# Editing an antibody Fv against MmarC6_1603

The starting design was an antibody Fv seated against strands and adjoining loops of MmarC6_1603, a UPF0235 protein from Methanococcus maripaludis. All structures and binding outcomes were computed, not measured.

Target: MIKEIVKESEKGILIDIEVTTNAKKNEIGKINEWRKRIEIRIKEQPIEGKANKAIIKFLKGIFKSEISINSGTTSSQKTVLIPDKTKEDVVKILKKEIKSI

Starting design: VH: QVQLVQSGAEVKKPGASVKVSCKASGYIKSGSDLNWMRQAPGQGLEWMGWILESYRVLKYADKFQGRVTFTLDTSISTAYMELSRLRSDDTAVYYCARSGYKKSGSLIYWGQGTLVTVSS VL: DVVMTQSPLSLPVTLGQPASISCRSSQSLVRRNGKSKLHWYLQKPGQSPQLLIYKVSNRASGVPDRFSGSGSGTDFTLKISRVEAEDVGVYYCMQSQHTTDTFGQGTKLEIK

Structure prediction before any mutation:
């Protein structure tokens, strides 16, 4: 389930996210199994530059790694790269952080 | 087995732009990244950035941020590097190189290089 | 960015003798889950660079066993046990462990 959302590349681990802005707090939300995406909730408004900076800052805190987001997208659907981690590391961290439904 | 063929040498004036192509043949695994490097005459290799083409995730080296753009035409298996506002110190051989499958980002496949000369 | 520093920058060697090239990173390349992403390339005169060693010590396909790599943390070494004429060129270390890839300055190996 989480393992199917987490993808490997030569530059690190890729995850597809769905961003929810104007949230009450920054958190990793639930998995959308149909879209194969993990919800990332952030407090910031849906201004592209602000949202991306908030996502990067939040995920750096969780993974303790540099974070990259695919550029040029205006949608809430983004791809995140996590270097310096294995698939197993990322899956373990995500299981710890994900809210139960 | 992957082969990378780059576009031919170019001569440009300061202030212009150059767009170097890198055409791939053979099978490319989706997690493989494409890198761009340059080498000024008599100098070492300088990394300009990489792109994970299948995911359109990229990183430019800070030095080139704002002047370099990576693009892709998947219909002809060709990647492009465009460098704008050229200066004489941009004179170099430009290389594309691609990582191999499960080789931790090591660059196995290299293009032949493209000489770009910037002179007034 | 991680700065890669090679030593020496110029390496004249007598044919048949050993050669050793050092590469030091400004940040640790230690990994919990495997060897450091530290690679070595050779650029022969007039040619594109070619991969010699990946992940510290693994020889790329077709690379002779006289080439070996070692090291950990911040200190890495490429060794050539017996230098041959075809080994002439510039050797580069590169790290791909962080968000930016960085090369050492290069070591020019030539026959004296």
């Amino acid at each position: 389930m989480i393992k199917e959302i987490v993808k490997e590349s030569e530059k690190g681990i890729l995850i597809d996210i769905e961003v929810t802005t104007n949230a009450k707090k920054n958190e990793i939300g639930k998995i959308n199994e149909w879209r194969k995406r993990i919800e990332i909730r952030i407090k910031e408004q849906p201004i592209e530059g602000k949202a991306n900076k908030a996502i990067i800052k939040f995920l750096k805190g969780i993974f303790k790694s540099e974070i990259s987001i695919n550029s040029g997208t205006t949608s809430s659907q983004k791809t995140v790269l996590i270097p310096d981690k294995t698939k197993e590391d990322v899956v373990k961290i995500l299981k710890k952080e994900i809210k139960s439904i | 087995q992957v082969q990378l063929v780059q576009s031919g040498a170019e001569v440009k004036k300061p202030g212009a732009s150059v767009k170097v192509s890198c055409k791939a043949s053979g099978y490319i695994k989706s997690g493989s990244d494409l890198n761009w490097m340059r080498q000024a005459p008599g100098q070492g290799l300088e990394w300009m950035g990489w792109i994970l083409e299948s995911y359109r995730v990229l990183k430019y080296a800070d030095k080139f941020q704002g002047r370099v753009t990576f693009t892709l035409d998947t219909s002809i298996s060709t990647a492009y590097m465009e460098l704008s506002r050229l200066r004489s110190d941009d004179t170099a051989v430009y290389y594309c190189a691609r990582s191999g499958y499960k080789k931790s980002g090591s660059l196995i496949y290299w293009g032949q290089g493209t000489l770009v000369t910037v002179s007034s | 960015d991680v700065v890669m520093t090679q030593s020496p920058l110029s390496l004249p060697v007598t044919l048949g003798q050993p050669a050793s090239i050092s590469c030091r990173s400004s940040q640790s390349l230690v990994r919990r889950n495997g060897k450091s992403k530290l690679h070595w390339y050779l650029q022969k005169p007039g040619q594109s660079p070619q991969l010699l060693i990946y992940k510290v010590s693994n020889r790329a396909s077709g690379v002779p066993d006289r080439f070996s790599g070692s090291g950990s943390g911040t200190d890495f070494t490429l060794k050539i046990s017996r230098v041959e004429a075809e080994d002439v060129g510039v050797y580069y270390c590169m790290q791909s462990q962080h968000t930016t890839d960085t090369f050492g300055q290069g070591t020019k190996l030539e026959i004296k």

Numbering is sequential along each chain, and binder residues are marked heavy or light. Heavy CDR3 backbone hydrogen-bonded to target E10, while heavy D33 and light D101 formed salt bridges with target K11. Heavy CDR2 covered target L14, N70, T79 and L81.

## Heavy I to T at position 28, D to Y at 33

In CDR1, heavy I28 had no steady contact, while heavy D33 paired with target K11. The change seemed to help predicted binding, and this mutant became the template. Heavy T28 stayed unengaged, but heavy Y33 packed against target E10 and K11, suggesting that ring packing outweighed the lost salt bridge.

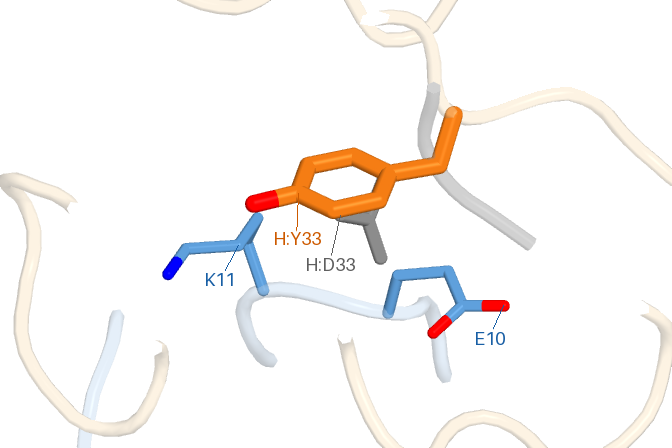
Heavy D to Y at position 33 beside target E10 and K11, with the old side chain gray, the new orange and the target blue. Here and below, any dashes link polar atoms that lie close in one sampled model; only those that persist from model to model count as bonds in the text.

## Heavy Y to E at position 33, Y to D at 55; light R to K at 32

Heavy Y33 had touched target E10 and K11, heavy Y55 target K7, L14 and T79, and light R32 target D89. What followed these edits was predicted impairment. The pose shifted, and the acids paired with target K11 and K7, probably a poor exchange for aromatic packing. Light K32 switched to the backbone of target K64.

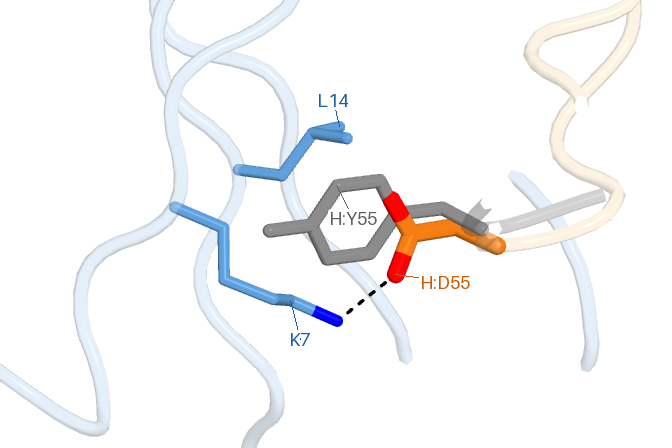
Heavy Y to D at position 55, overlaid near target K7 and L14.

## Heavy L to A at position 58, K to Y at 103; light Q to H at 97, H to Y at 98

Heavy L58 and light Q97 had grazed the target, while the backbones of heavy K103 and light H98 bonded to target E10 and K11, respectively. This form was predicted to grip less tightly. Both hydrogen bonds disappeared, perhaps because the tyrosines displaced the CDR3 loops.

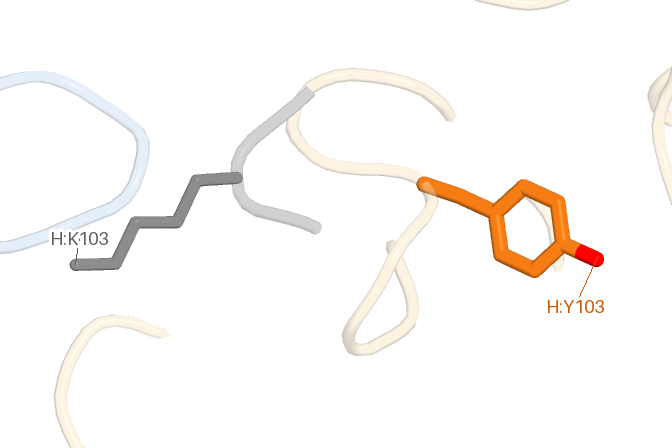
Heavy K to Y at position 103, overlaid.

## Heavy V to N at position 57; light S to Y at 96, H to Y at 98

Heavy V57 had rested against target S68, N70, T79 and L81, and both light residues bonded through their backbones to target K11. When modeled, the mutant complex was destabilized. In a shifted pose, heavy N57 bonded to target S71, and the tyrosines traded hydrogen bonds for packing. Losing valine's nonpolar fit probably contributed.

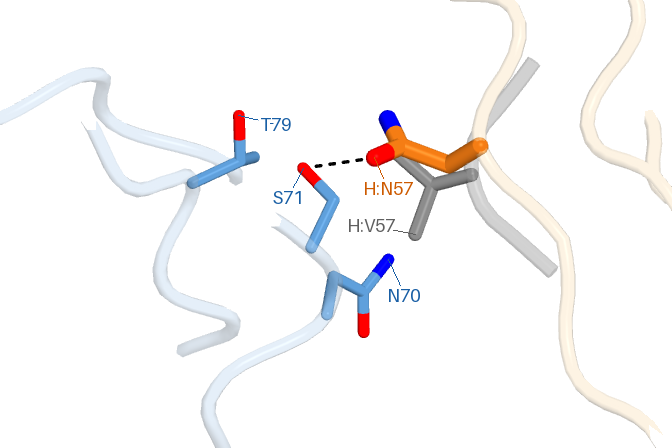
Heavy V to N at position 57, overlaid near target N70, S71 and T79.

## Heavy Y to M at position 55, S to H at 99, G to R at 100

Heavy Y55 had covered target K7, L14 and T79, heavy S99 bonded to target E10, and heavy G100 was free. The change seemed to do little to predicted binding. Only heavy H99 engaged, leaning on target E10. Fresh CDR2 packing around target S9 may have compensated.

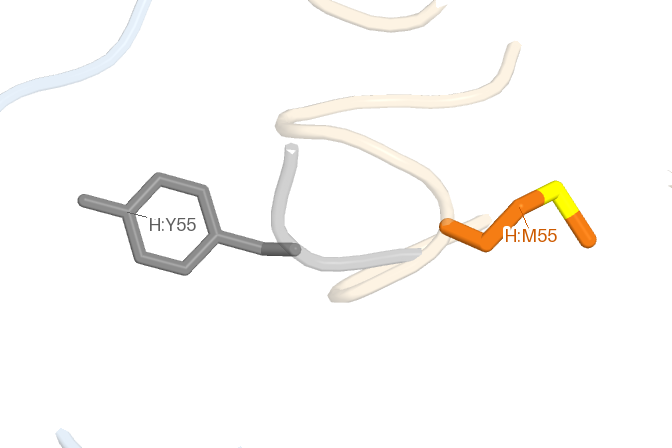
Heavy Y to M at position 55, overlaid.

## Heavy W to E at position 50, V to N at 57; light S to W at 96

Heavy W50 and V57 had shared target L81, while heavy W50 and light S96 contacted target K11. The computed consequence was impaired binding. Heavy E50 and light W96 met target K11, and heavy N57 bonded to target N70. The pose moved, however, and uncovering target L81 likely cost more than these contacts returned.

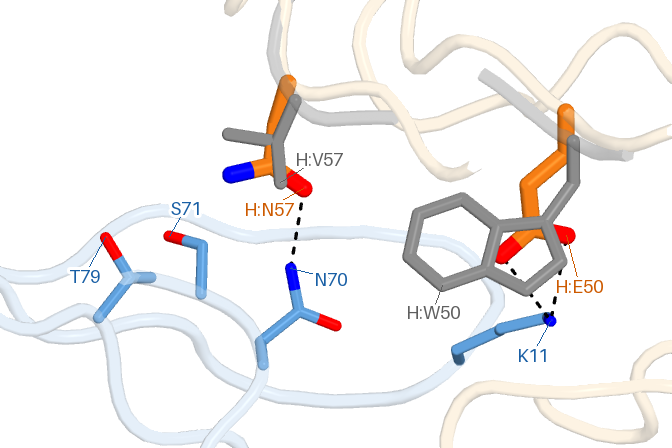
Heavy W to E at position 50 and V to N at 57, overlaid near target K11, N70, S71 and T79.

## Heavy Y to N at position 33, R to Y at 56, G to D at 100

Heavy Y33 had lain against target E10 and K11, heavy R56 brushed target N70 and S71, and heavy G100 was free. This form was predicted to grip about as tightly. Heavy N33 kept both partners, suggesting that a ring was not essential. Heavy Y56 bonded backbone to backbone with target S71, and heavy D100 grazed target E10.

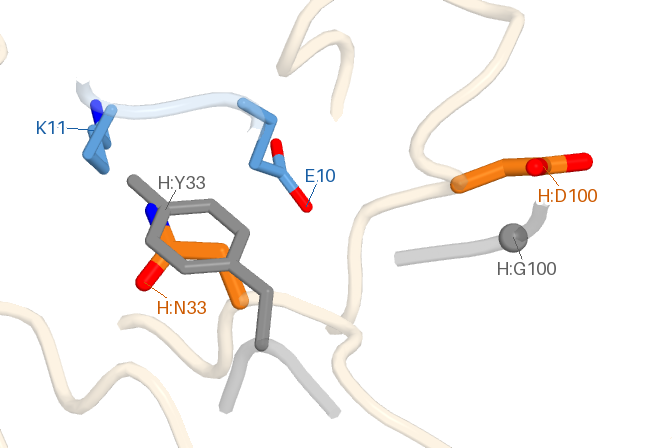
Heavy Y to N at position 33 and G to D at 100, beside target E10 and K11.

## Heavy W to Y at position 50, V to T at 57, S to N at 104; light H to R at 98

Heavy W50 and V57 had covered target L81, heavy S104 skimmed target E10, and light H98 bonded to target K11. The modeled complex was probably destabilized. The pose shifted, with heavy Y50 bonding to target N70 and light R98 meeting target E66. Neither heavy Y50 nor T57 reached target L81, a plausible cost.

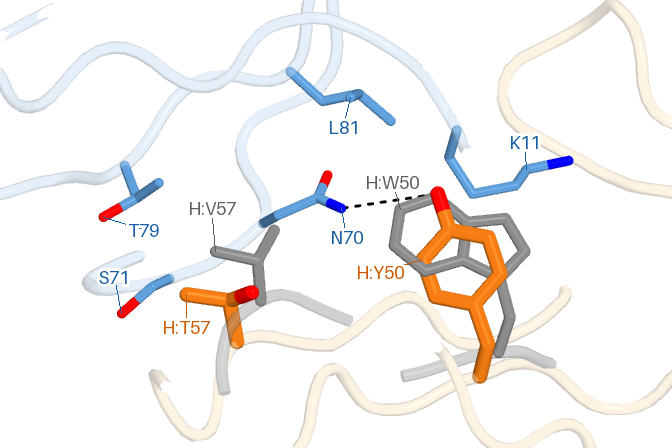
Heavy W to Y at position 50 and V to T at 57, overlaid near target K11, N70 and L81.

## Heavy R to N at position 56, V to I at 57, Y to F at 101

Heavy R56 had only brushed target N70 and S71, beside the well-packed heavy V57, and heavy Y101 was free. The change seemed to help predicted binding and was carried into the template. Heavy N56 hydrogen-bonded to target S71 through side chain and backbone, likely anchoring CDR2. Heavy I57 retained target S68, N70 and T79, though not L81, and heavy F101 remained free.

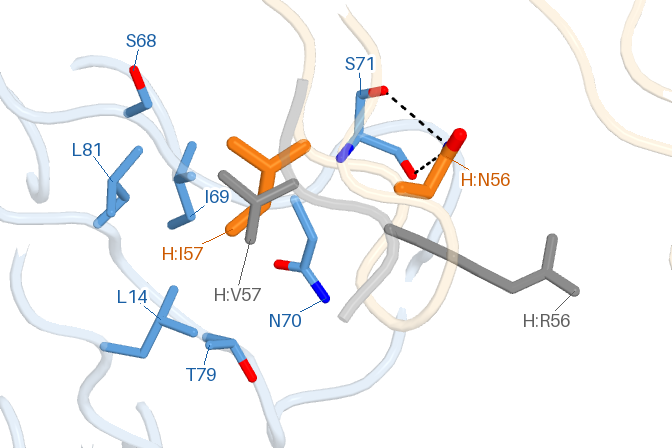
Heavy R to N at position 56 and V to I at 57, beside target S68, N70, S71 and T79.

## Heavy L to D at position 52; light T to E at 99

Heavy L52 had touched target L14, and light T99 target P83. What followed was a predicted loss of binding strength. Both contacts vanished, and light E99, despite new hydrogen bonds, sat near the like charge of target E66. Repulsion and lost nonpolar packing were plausible causes.

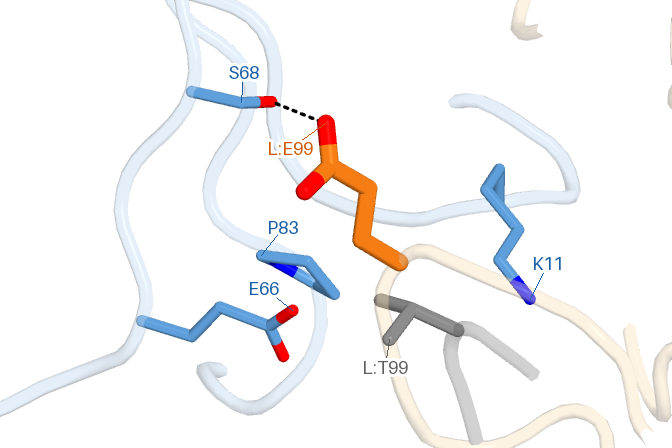
Light T to E at position 99, beside target E66, S68 and P83.

## Heavy G to I at position 31, S to N at 32, K to P at 102; light R to G at 32

Only light R32, in CDR1, had a steady partner, target D89. This form was expected to grip about as tightly. None of the new residues engaged, so the salt bridge appeared dispensable or offset elsewhere.

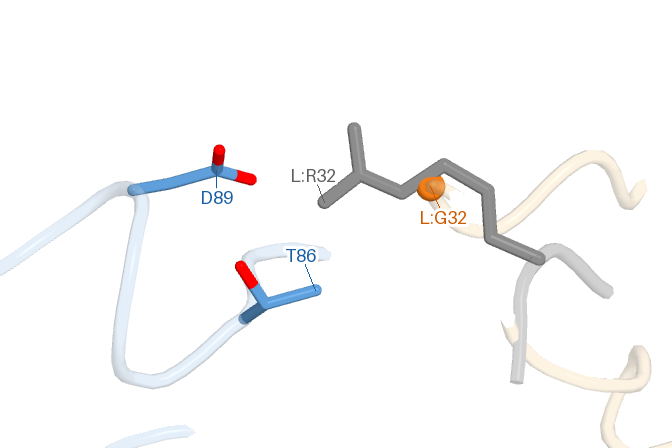
Light R to G at position 32, beside target T86 and D89.

## Heavy L to F at position 52, I to S at 57; light T to D at 99, D to E at 101

The heavy pair had covered target L14, S68, N70 and T79, while the light pair held target P83 and K11. When modeled, the complex was greatly destabilized. No reliable pose emerged, so contacts could not explain the loss.

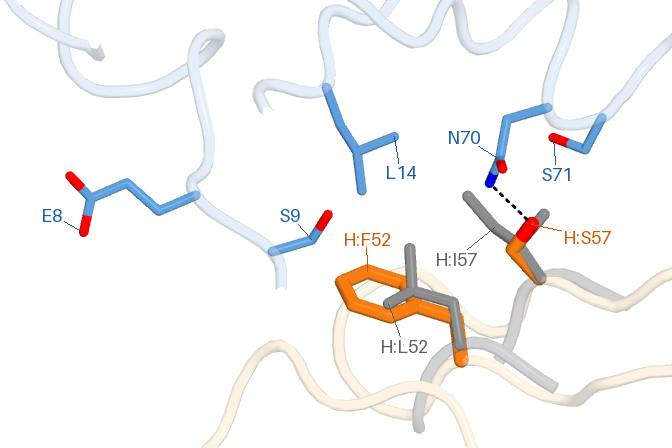
Heavy L to F at position 52 and I to S at 57, overlaid near target S9, L14 and N70.

## Heavy W to E at position 50, G to P at 105; light H to D at 98, T to Q at 99

Heavy W50 had pressed against target K11 and L81, and light T99 against target P83; the others made glancing contact. The change seemed to hurt predicted binding badly. Placement was too uncertain to interpret, though losing the tryptophan was a reasonable suspect.

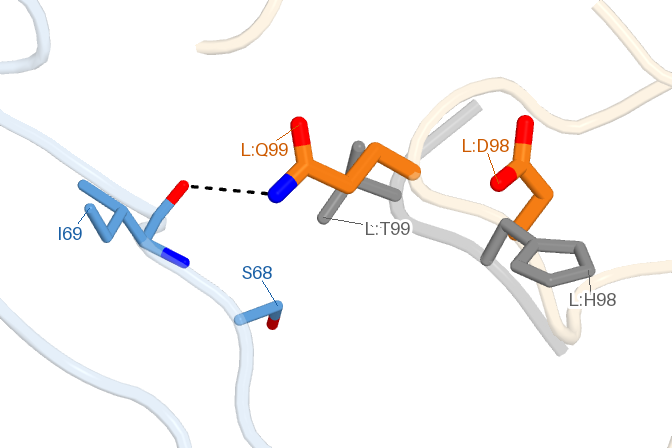
Light H to D at position 98 and T to Q at 99, overlaid near target S68 and I69.

## Heavy G to I at position 31, G to D at 100, S to G at 104; light V to A at 30

Heavy G100 had grazed target E10, and the rest lacked steady partners. Predicted enhancement followed, and this mutant became the template. Heavy I31 reached target L14, while the unedited heavy F101 settled onto target E8, S9 and E10 as heavy K103 let go. CDR3 rearrangement may have helped. Heavy I31 and D100 had each appeared in neutral mutants, so no single edit earned the credit.

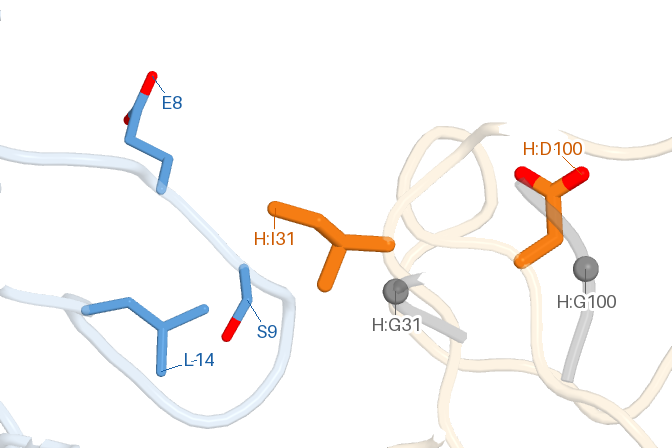
Heavy G to I at position 31 and G to D at 100, beside target E8, S9 and L14.

## Heavy L to I at position 52, I to V at 108; light H to G at 98

Heavy L52 had touched target L14, heavy I108 was free, and light H98 bonded to target K11. This form was predicted to grip about equally and was not retained. Heavy I52 moved onto target K11 and L81, and light G98 kept the bond, presumably because it needed only backbone.

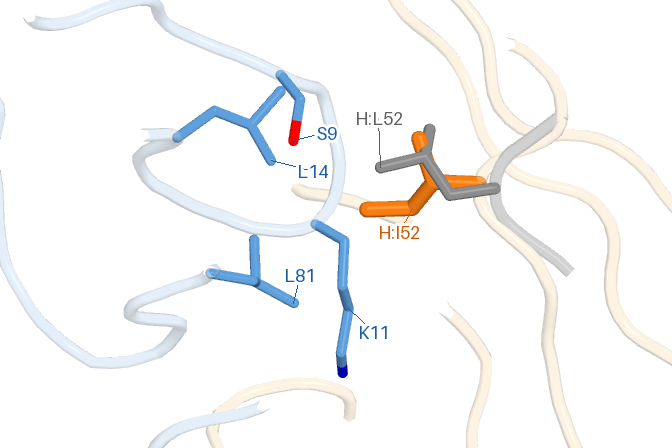
Heavy L to I at position 52, beside target S9, K11, L14 and L81.

## The resulting design

The best design carried heavy T28, I31, Y33, N56, I57, D100, F101 and G104, plus light A30. Its predicted binding was far better than the start's, with moderate confidence in the interface.

Final design: VH: QVQLVQSGAEVKKPGASVKVSCKASGYTKSISYLNWMRQAPGQGLEWMGWILESYNILKYADKFQGRVTFTLDTSISTAYMELSRLRSDDTAVYYCARSDFKKGGSLIYWGQGTLVTVSS VL: DVVMTQSPLSLPVTLGQPASISCRSSQSLARRNGKSKLHWYLQKPGQSPQLLIYKVSNRASGVPDRFSGSGSGTDFTLKISRVEAEDVGVYYCMQSQHTTDTFGQGTKLEIK

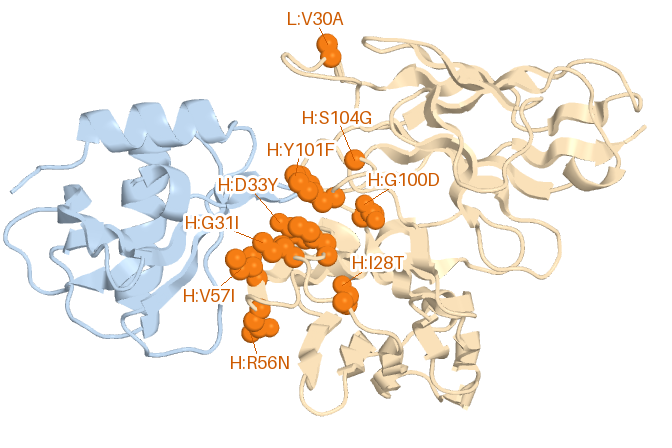
The whole final complex, with the target pale blue, the binder pale orange and changed side chains as orange spheres.

## What the target wanted

The predictions favored surrounding target E8 to K11 with an uncharged residue at heavy 33, a ring at heavy 101, an acid at light 101 and backbone hydrogen bonds from light CDR3. Across the neighboring strands, they favored tryptophan at heavy 50, aliphatic side chains at heavy 31, 52 and 57, and asparagine at heavy 56 to bond with target S71. Threonine at light 99 suited target P83.

Because edits always came in groups, the cautions remained inferences. The predictions disfavored acids at heavy 50 or 52, polar residues at heavy 57, bulky rings at light 96, and negative charge at light 99 near target E66. Trading aromatic packing for extra salt bridges never brought a predicted gain.